# Nanobody designs against a Leptonema illini polymerase beta domain

The target was the DNA polymerase beta domain protein region from Leptonema illini.

Target sequence: MTLEAEARKRMVACLTETPIESAYLFGSYATGQAEADSDVDILVKLPPEVNLLQLAKIKRSLEKATGKRVDLLTEEGIAPDIRPFVNRQKILIYERHR

Starting nanobody: QVQLVESGGGSVQPGESLRLSCQASGRPISAGLVAWYRQAPGKQRELVARIFGPSLITYGDSAWGRFTISRDNTRNTVYLQMTSLNVEDTAVYYCNGEFLSDDDGDLVYEYWGRGTQVTVSS

This is the structural model for those sequences.
Amino acid sequence: MTLEAEARKRMVACLTETPIESAYLFGSYATGQAEADSDVDILVKLPPEVNLLQLAKIKRSLEKATGKRVDLLTEEGIAPDIRPFVNRQKILIYERHR
Amino acid sequence: QVQLVESGGGSVQPGESLRLSCQASGRPISAGLVAWYRQAPGKQRELVARIFGPSLITYGDSAWGRFTISRDNTRNTVYLQMTSLNVEDTAVYYCNGEFLSDDDGDLVYEYWGRGTQVTVSS
């Protein structure tokens, strides 16, 4: 299964209110292999000044928007051997414009 | 409440490796945003690496490509694996932890370890 279009719209609305610079969907929701209890995997570009409170609020807002558990990942957190696969499957859902 | 204890520092030659450990007590490391900072003599403290959850990792510019942060929840420990060390890596390395309040999650408590010295010299 994939994410519903309304859930993706709610996610984008949340992301515009955060300091996140870009966000990609990846993992089972990006490949269409998700099950009902699958986590939503989001690859984010995150300014280093974002503290724990901001991260917790971002995660909670995204979970409310999707109705699902959300896992946030940075590029640096991707295991090197799977990085090419993540980069091929990822789907841009948000990018901050200036 | 939370204590962070660094270990693994020491003196090495350029090109060698070290692994630093930051062991937490009082709270599970899995509940924290844990970071390594370093401060060389005469320089400002700088971020080396930080980790929250299993995959939210950020590296500072000086560490990228050479250092790896990881955690072991069963040992309540965060590691910094440092490779290809050079003299510019000589510094005191500090563990930092941020933890949310248990009561409402609206407050962050910050803790620092005492630091561990890393010296790279020929």

All structures and binding effects here were predicted computationally, and none was measured in an experiment.

## CDR2 and the target surface around P48 and T74

The first design made the binder changes P54V/I57T/L107E (numbered sequentially along the chain), and their predicted effect was to reduce binding. In the starting nanobody, I57 lay against target E76 and G77 and hydrogen-bonded through its backbone to target T74, while P54 and L107 had no consistent contacts. The variant could not be placed reliably. The smaller, more polar threonine may have packed less well, but that change was not isolated.

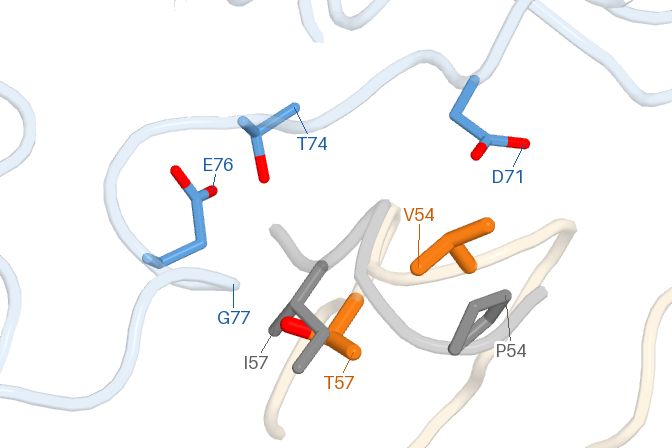
I57T and P54V near target T74, E76 and G77, with old side chains in gray, new ones in orange and target residues in blue. Throughout, dashed lines are the polar contacts of just the one model drawn; the text follows the consensus of the predictions, so the two can differ.

A31S/T58L/G105P, also made from the starting sequence, showed better predicted binding. T58 had only grazed target E76, whereas L58 rested on target P48, a sensible pairing of nonpolar surfaces. In CDR3, P105 gave up glycine's backbone hydrogen bond to target R60, but L100 gained contact with target A56. Position 31 had no steady partner before or after. Extra packing or a stiffer loop could explain the gain. This became the parent sequence, the best so far and the base for further changes.

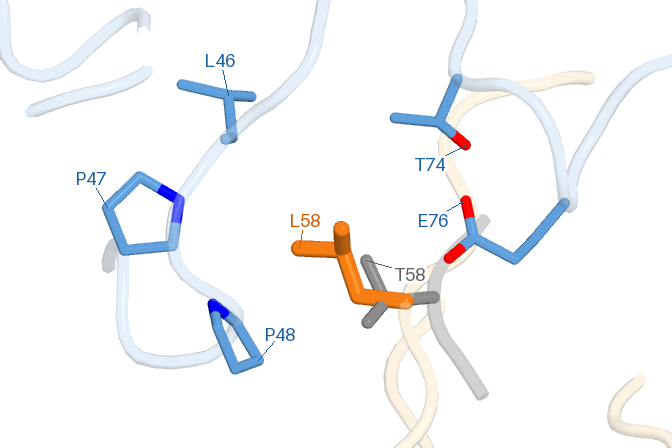
T58L beside target P48, T74 and E76.

The affinity of R50Y/I57F/Y59M was estimated to be far lower than that of the parent sequence. R50 had hydrogen-bonded to the backbone of target P48 and V50, while I57 and Y59 both leaned on target E76. No dependable pose emerged. Tyrosine cannot reproduce arginine's spread of hydrogen-bond donors, which is one plausible cause.

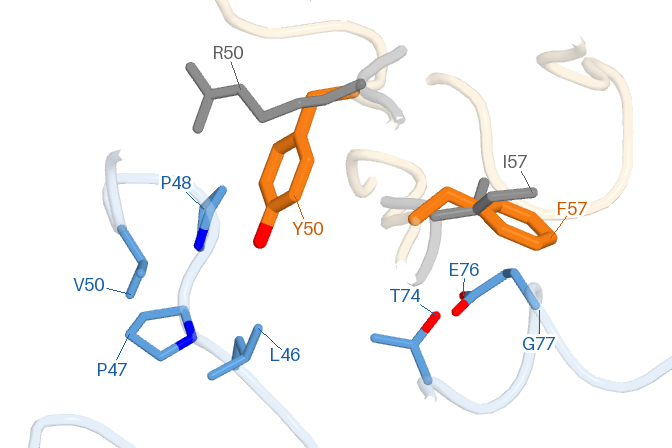
I57F and R50Y with target P48, V50, E76 and G77.

## The hydrophobic patch around target L52 and L72

Introducing F52W/L56K gave a steep decline in predicted binding. F52 had covered target L52 and L55, and L56 had sat against target L55, L72 and T74. The new arrangement was uncertain, but a larger ring could crowd this patch, and burying a lysine among leucines is generally costly.

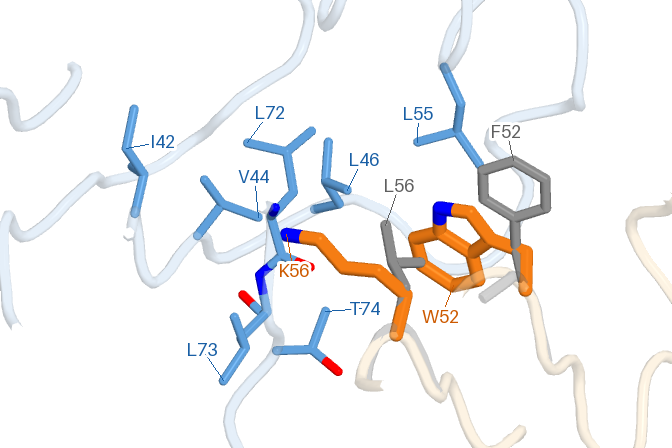
L56K and F52W laid onto the parent's pose, near target L55, L72 and T74.

What E98Y/F99Q did to modelled binding was reduce it sharply. E98 had both touched target L52 and hydrogen-bonded to its backbone, whereas F99 only brushed that residue. The variant had no trustworthy pose, so suspicion falls on the bulky tyrosine only because position 98 had more to lose.

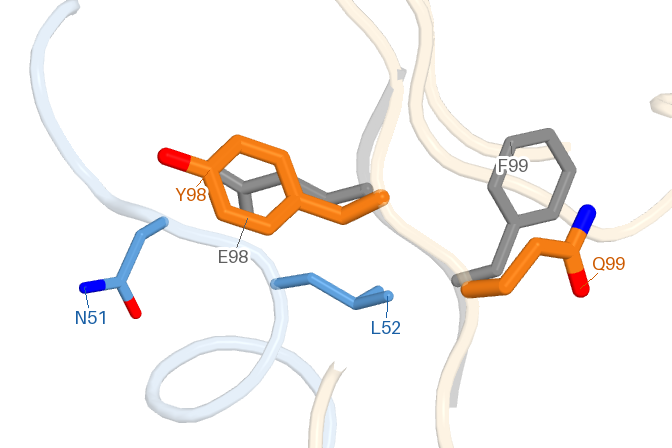
E98Y and F99Q overlaid on the parent's pose, with target N51 and L52.

L33W/Y59V/P105I showed much poorer predicted binding. In the parent sequence, L33 of CDR1 met target L52, Y59 met target E76, and P105 skimmed target L53 and R60. The model could not settle on a complex. Crowding by tryptophan, valine's shorter reach and the loss of proline's rigidity are all possible reasons.

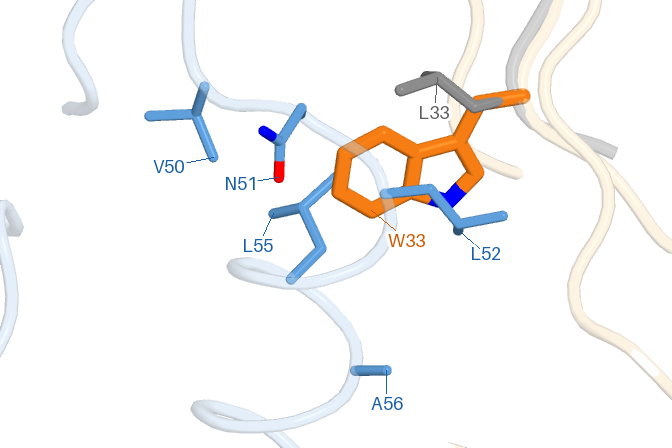
L33W superimposed on the parent's pose, near target N51, L52 and L55.

For L33F/F99W, affinity was estimated to be higher than that of the parent sequence. F33 kept the contact with target L52 and extended to target N51, while W99 remained as marginal as F99 had been. The broader face of phenylalanine may have helped, although the two changes were not separated. Both were carried forward.

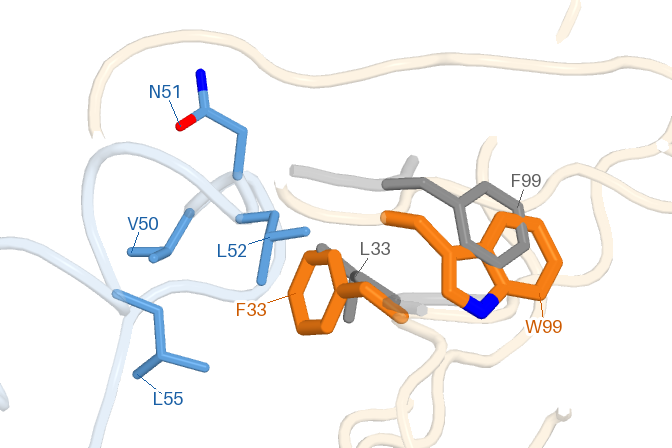
L33F and F99W around target N51, L52 and L55.

## CDR2 along target L72 to G77

Introducing L56D/I57Y/V108L produced a large drop in computed binding. L56 had nestled against target L55, L72 and T74, I57 against target E76 and G77, and V108 against target L52 and L53. No reliable placement was found. As with the earlier lysine, a charge at position 56 probably suited its hydrophobic surroundings poorly.

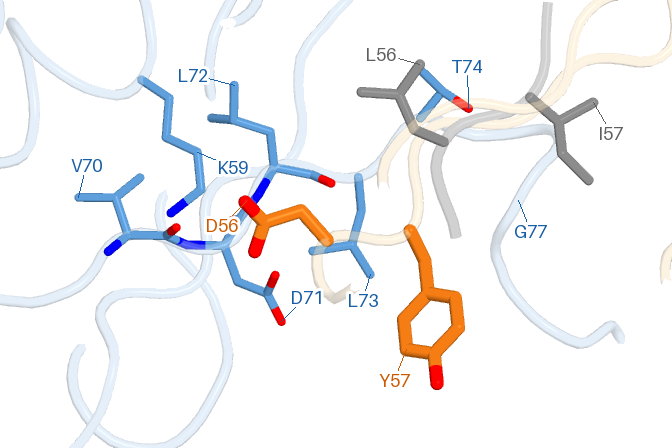
L56D and I57Y laid onto the parent's pose, beside target L72, T74 and G77.

The predicted effect of F33V/L56I/L58D was to weaken binding greatly. F33 had reached target N51 and L52, L56 had occupied the patch at target L55 and L72, and L58 had covered target P48. The new contacts could not be established. Valine shortened one side chain, isoleucine moved the branch point of another, and aspartate put a charge where a nonpolar contact had been, so any of them could have contributed.

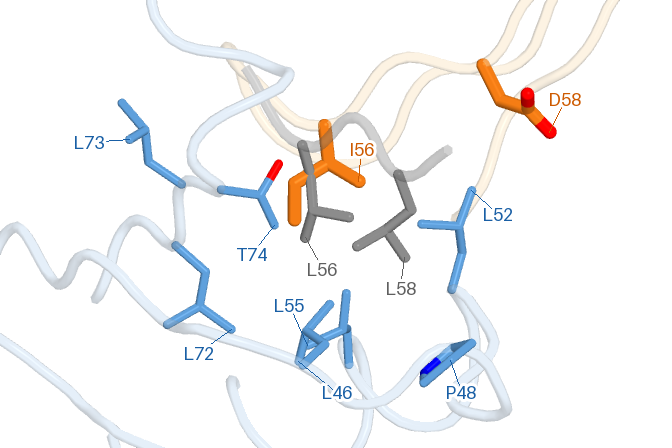
L56I and L58D with target P48, L55, L72 and T74.

I57N/L100R showed poorer binding in the model. N57 kept the backbone hydrogen bond to target T74 and the packing against target E76 and G77. R100 likewise retained leucine's contacts with target L52 and A56, but brought its positive charge close to target R60. Repulsion is a reasonable inference, though a more polar position 57 may also have cost something.

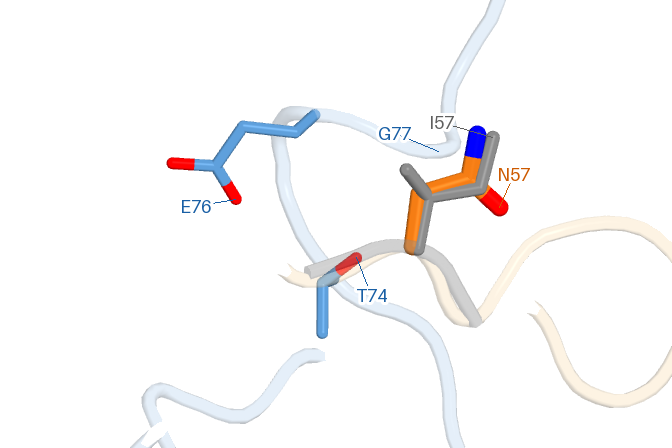
I57N next to target T74, E76 and G77.

The estimated affinity of L56M/I57F/W99M fell far below that of the parent sequence. L56 and I57 had held CDR2 along target L72 to G77, while W99 hardly reached target L52. The variant's binding mode was unresolved. All the replacements were hydrophobic, which suggests that shape mattered as well as greasiness.

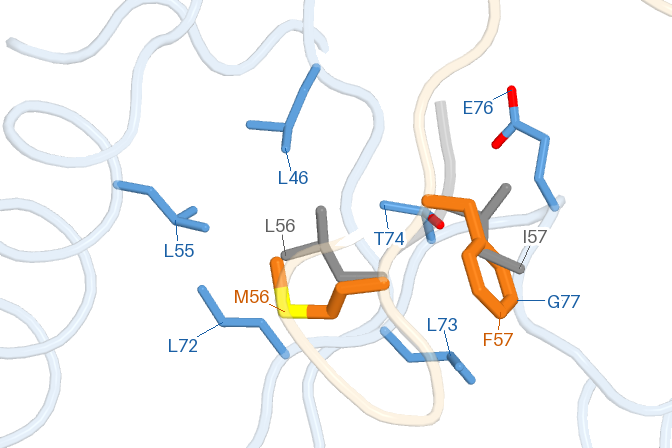
L56M and I57F near target L55, L72, T74 and E76.

With F52I/L58F/W99M came a severe decline in predicted binding. The changes removed the aromatic ring facing target L52 and L55, added one where leucine had met target P48, and shrank the peripheral W99. Without a credible pose, the cause stayed open, although both designs that replaced F52 had now fared badly.

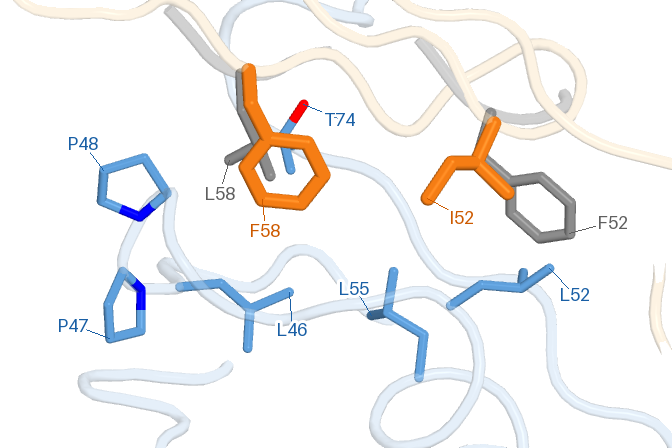
L58F and F52I with target P48, L52 and L55.

What P54G/L58T/P105G did to computed binding was cut it substantially. G54 lost proline's light touch on target G77, and G105 lost that on target R60. Yet T58 still lay against target P48, and binder R50 gained packing there. These small shifts do not explain so large a loss. Trading two prolines for glycines may have made the loops more flexible and costlier to order.

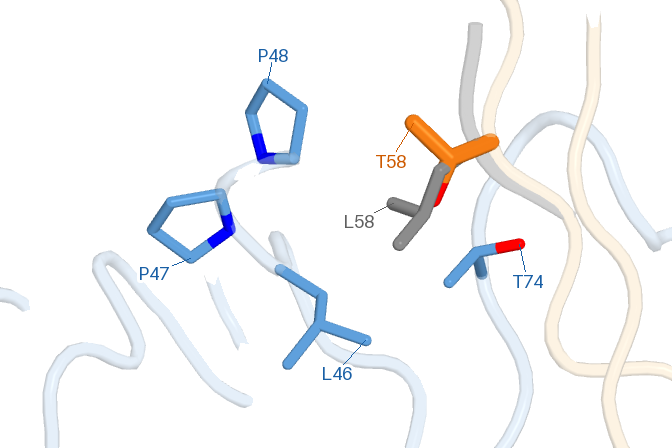
L58T beside target L46, P47, P48 and T74.

## The loops facing target N51 to L53

P54A/L107E/V108L showed better predicted binding. V108 had contacted target L52 and L53, whereas L108 met target N51. Binder E98 also gained contact with target N51, and L100 exchanged target A56 for L53. A54 still grazed target G77, and position 107 still had no steady partner. CDR3 may simply have fitted this surface better.

All three changes entered the parent sequence. L107E and V108L had each appeared in a losing design, so a poor combination does not condemn every change in it.

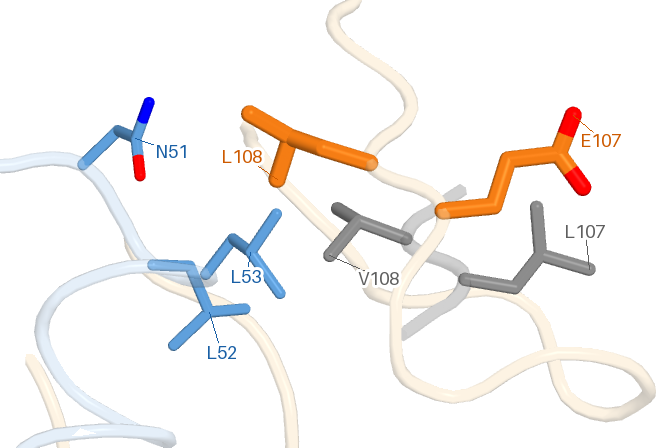
V108L and L107E near target N51, L52 and L53.

The affinity of F33L/E98Q was estimated to exceed that of the new parent sequence. Restoring L33 kept target L52 but gave up contacts with target N51 and L55. Q98 preserved glutamate's packing and its hydrogen bond to the backbone of target L52. In CDR2, S55 gained a hydrogen bond to the backbone of target L72, L56 traded target L46 and T74 for L73, and L58 picked up target T74.

A neutral amide may be cheaper to bury than a carboxylate, though the return to leucine and the CDR2 adjustment could equally have mattered. Both changes were kept.

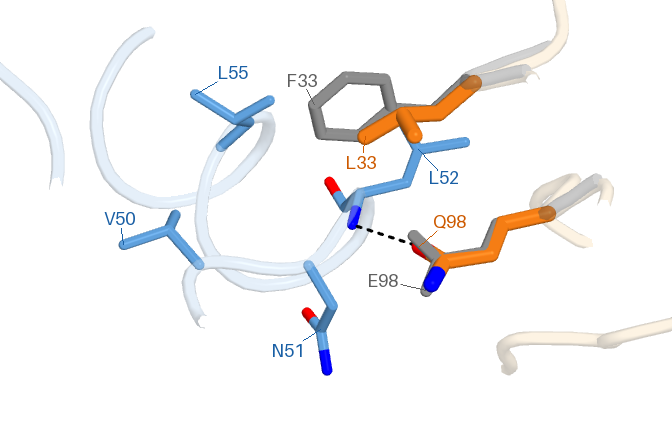
F33L and E98Q with target V50, N51, L52 and L55.

## Polar contacts at target L72, T74 and E76

Introducing S31N/Y59N brought a decline in modelled binding. Position 31 only brushed target L52 with either residue. N59 stayed against target E76 and added a hydrogen bond to it through its own backbone, while L58 shifted from target T74 to P48. The new bond may not have compensated for losing the broad tyrosine ring, but the contacts gave no clear answer.

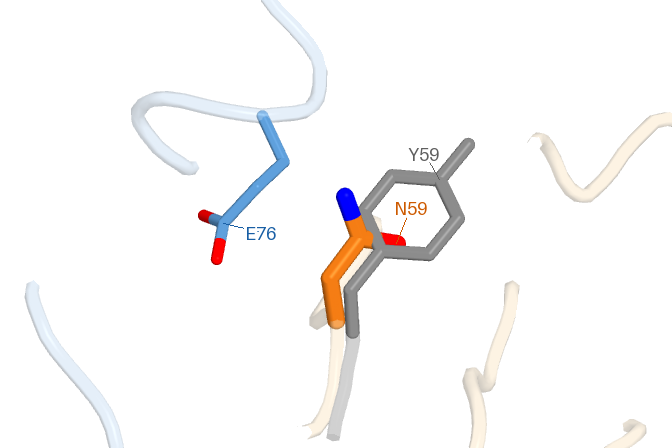
Y59N beside target E76.

The predicted effect of S55T/Q98V was a drastic reduction in binding. S55 had fitted against target L73 while hydrogen-bonding to target L72 and T74, and Q98 had bonded to the backbone of target L52. The variant could not be positioned with confidence. Valine has no side-chain hydrogen-bonding group, and threonine's extra methyl might have crowded the target strand.

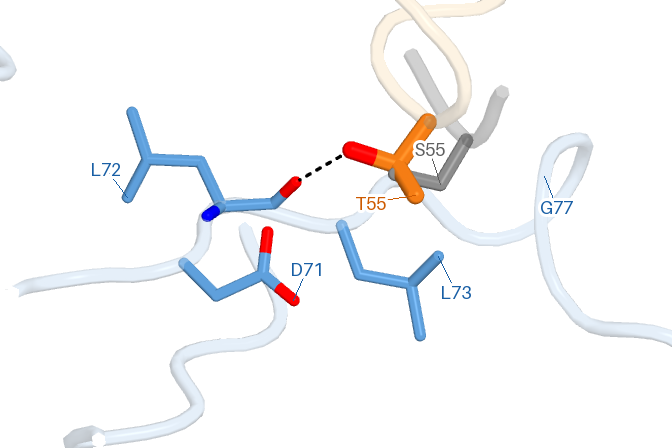
S55T near target D71, L72, L73 and G77.

## The interface as a whole

The best design overall was the one produced by F33L/E98Q. It differed from the start by A31S/P54A/T58L/E98Q/F99W/G105P/L107E/V108L, had a confidently modelled interface, and was predicted to bind far better.

Final sequence: QVQLVESGGGSVQPGESLRLSCQASGRPISSGLVAWYRQAPGKQRELVARIFGASLILYGDSAWGRFTISRDNTRNTVYLQMTSLNVEDTAVYYCNGQWLSDDDPDELYEYWGRGTQVTVSS

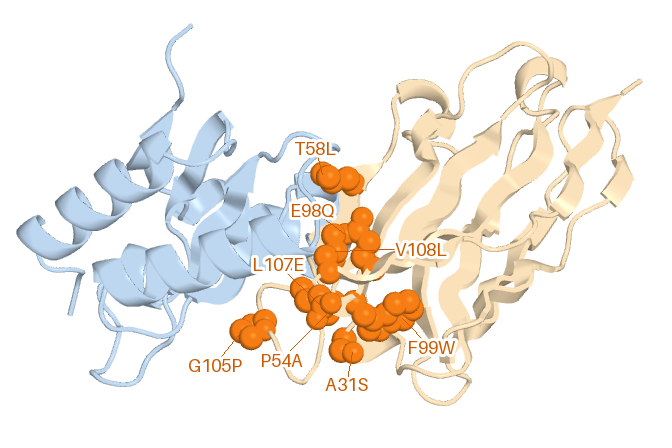
The whole final complex, with the target in pale blue, the binder in pale orange and side chains that differ from the start as orange spheres.

The predictions favor a binder that surrounds target L52 with fitted hydrophobic side chains: leucine or phenylalanine at 33, phenylalanine at 52 and leucine at 100. Along target L72 to G77, they favor L56, I57, L58 and Y59 in CDR2. Hydrogen bonds to the target backbone come from a long donor at R50, a small hydroxyl at S55 and a polar side chain at 98, glutamine in the best design. At the edges, binder L108 meets target N51, and binder D106 forms a salt bridge with target R60.

Because the changes came in groups, individual preferences remain inferences. The predictions argue against charges at binder positions 56 and 58, a positive charge near target R60, aromatic rings at 57, and glycines at 54 and 105 together. They also discourage replacing R50, F52, S55 or L56, or putting valine or tyrosine at 98. Even conservative swaps in this CDR2 core appeared in designs with large predicted losses.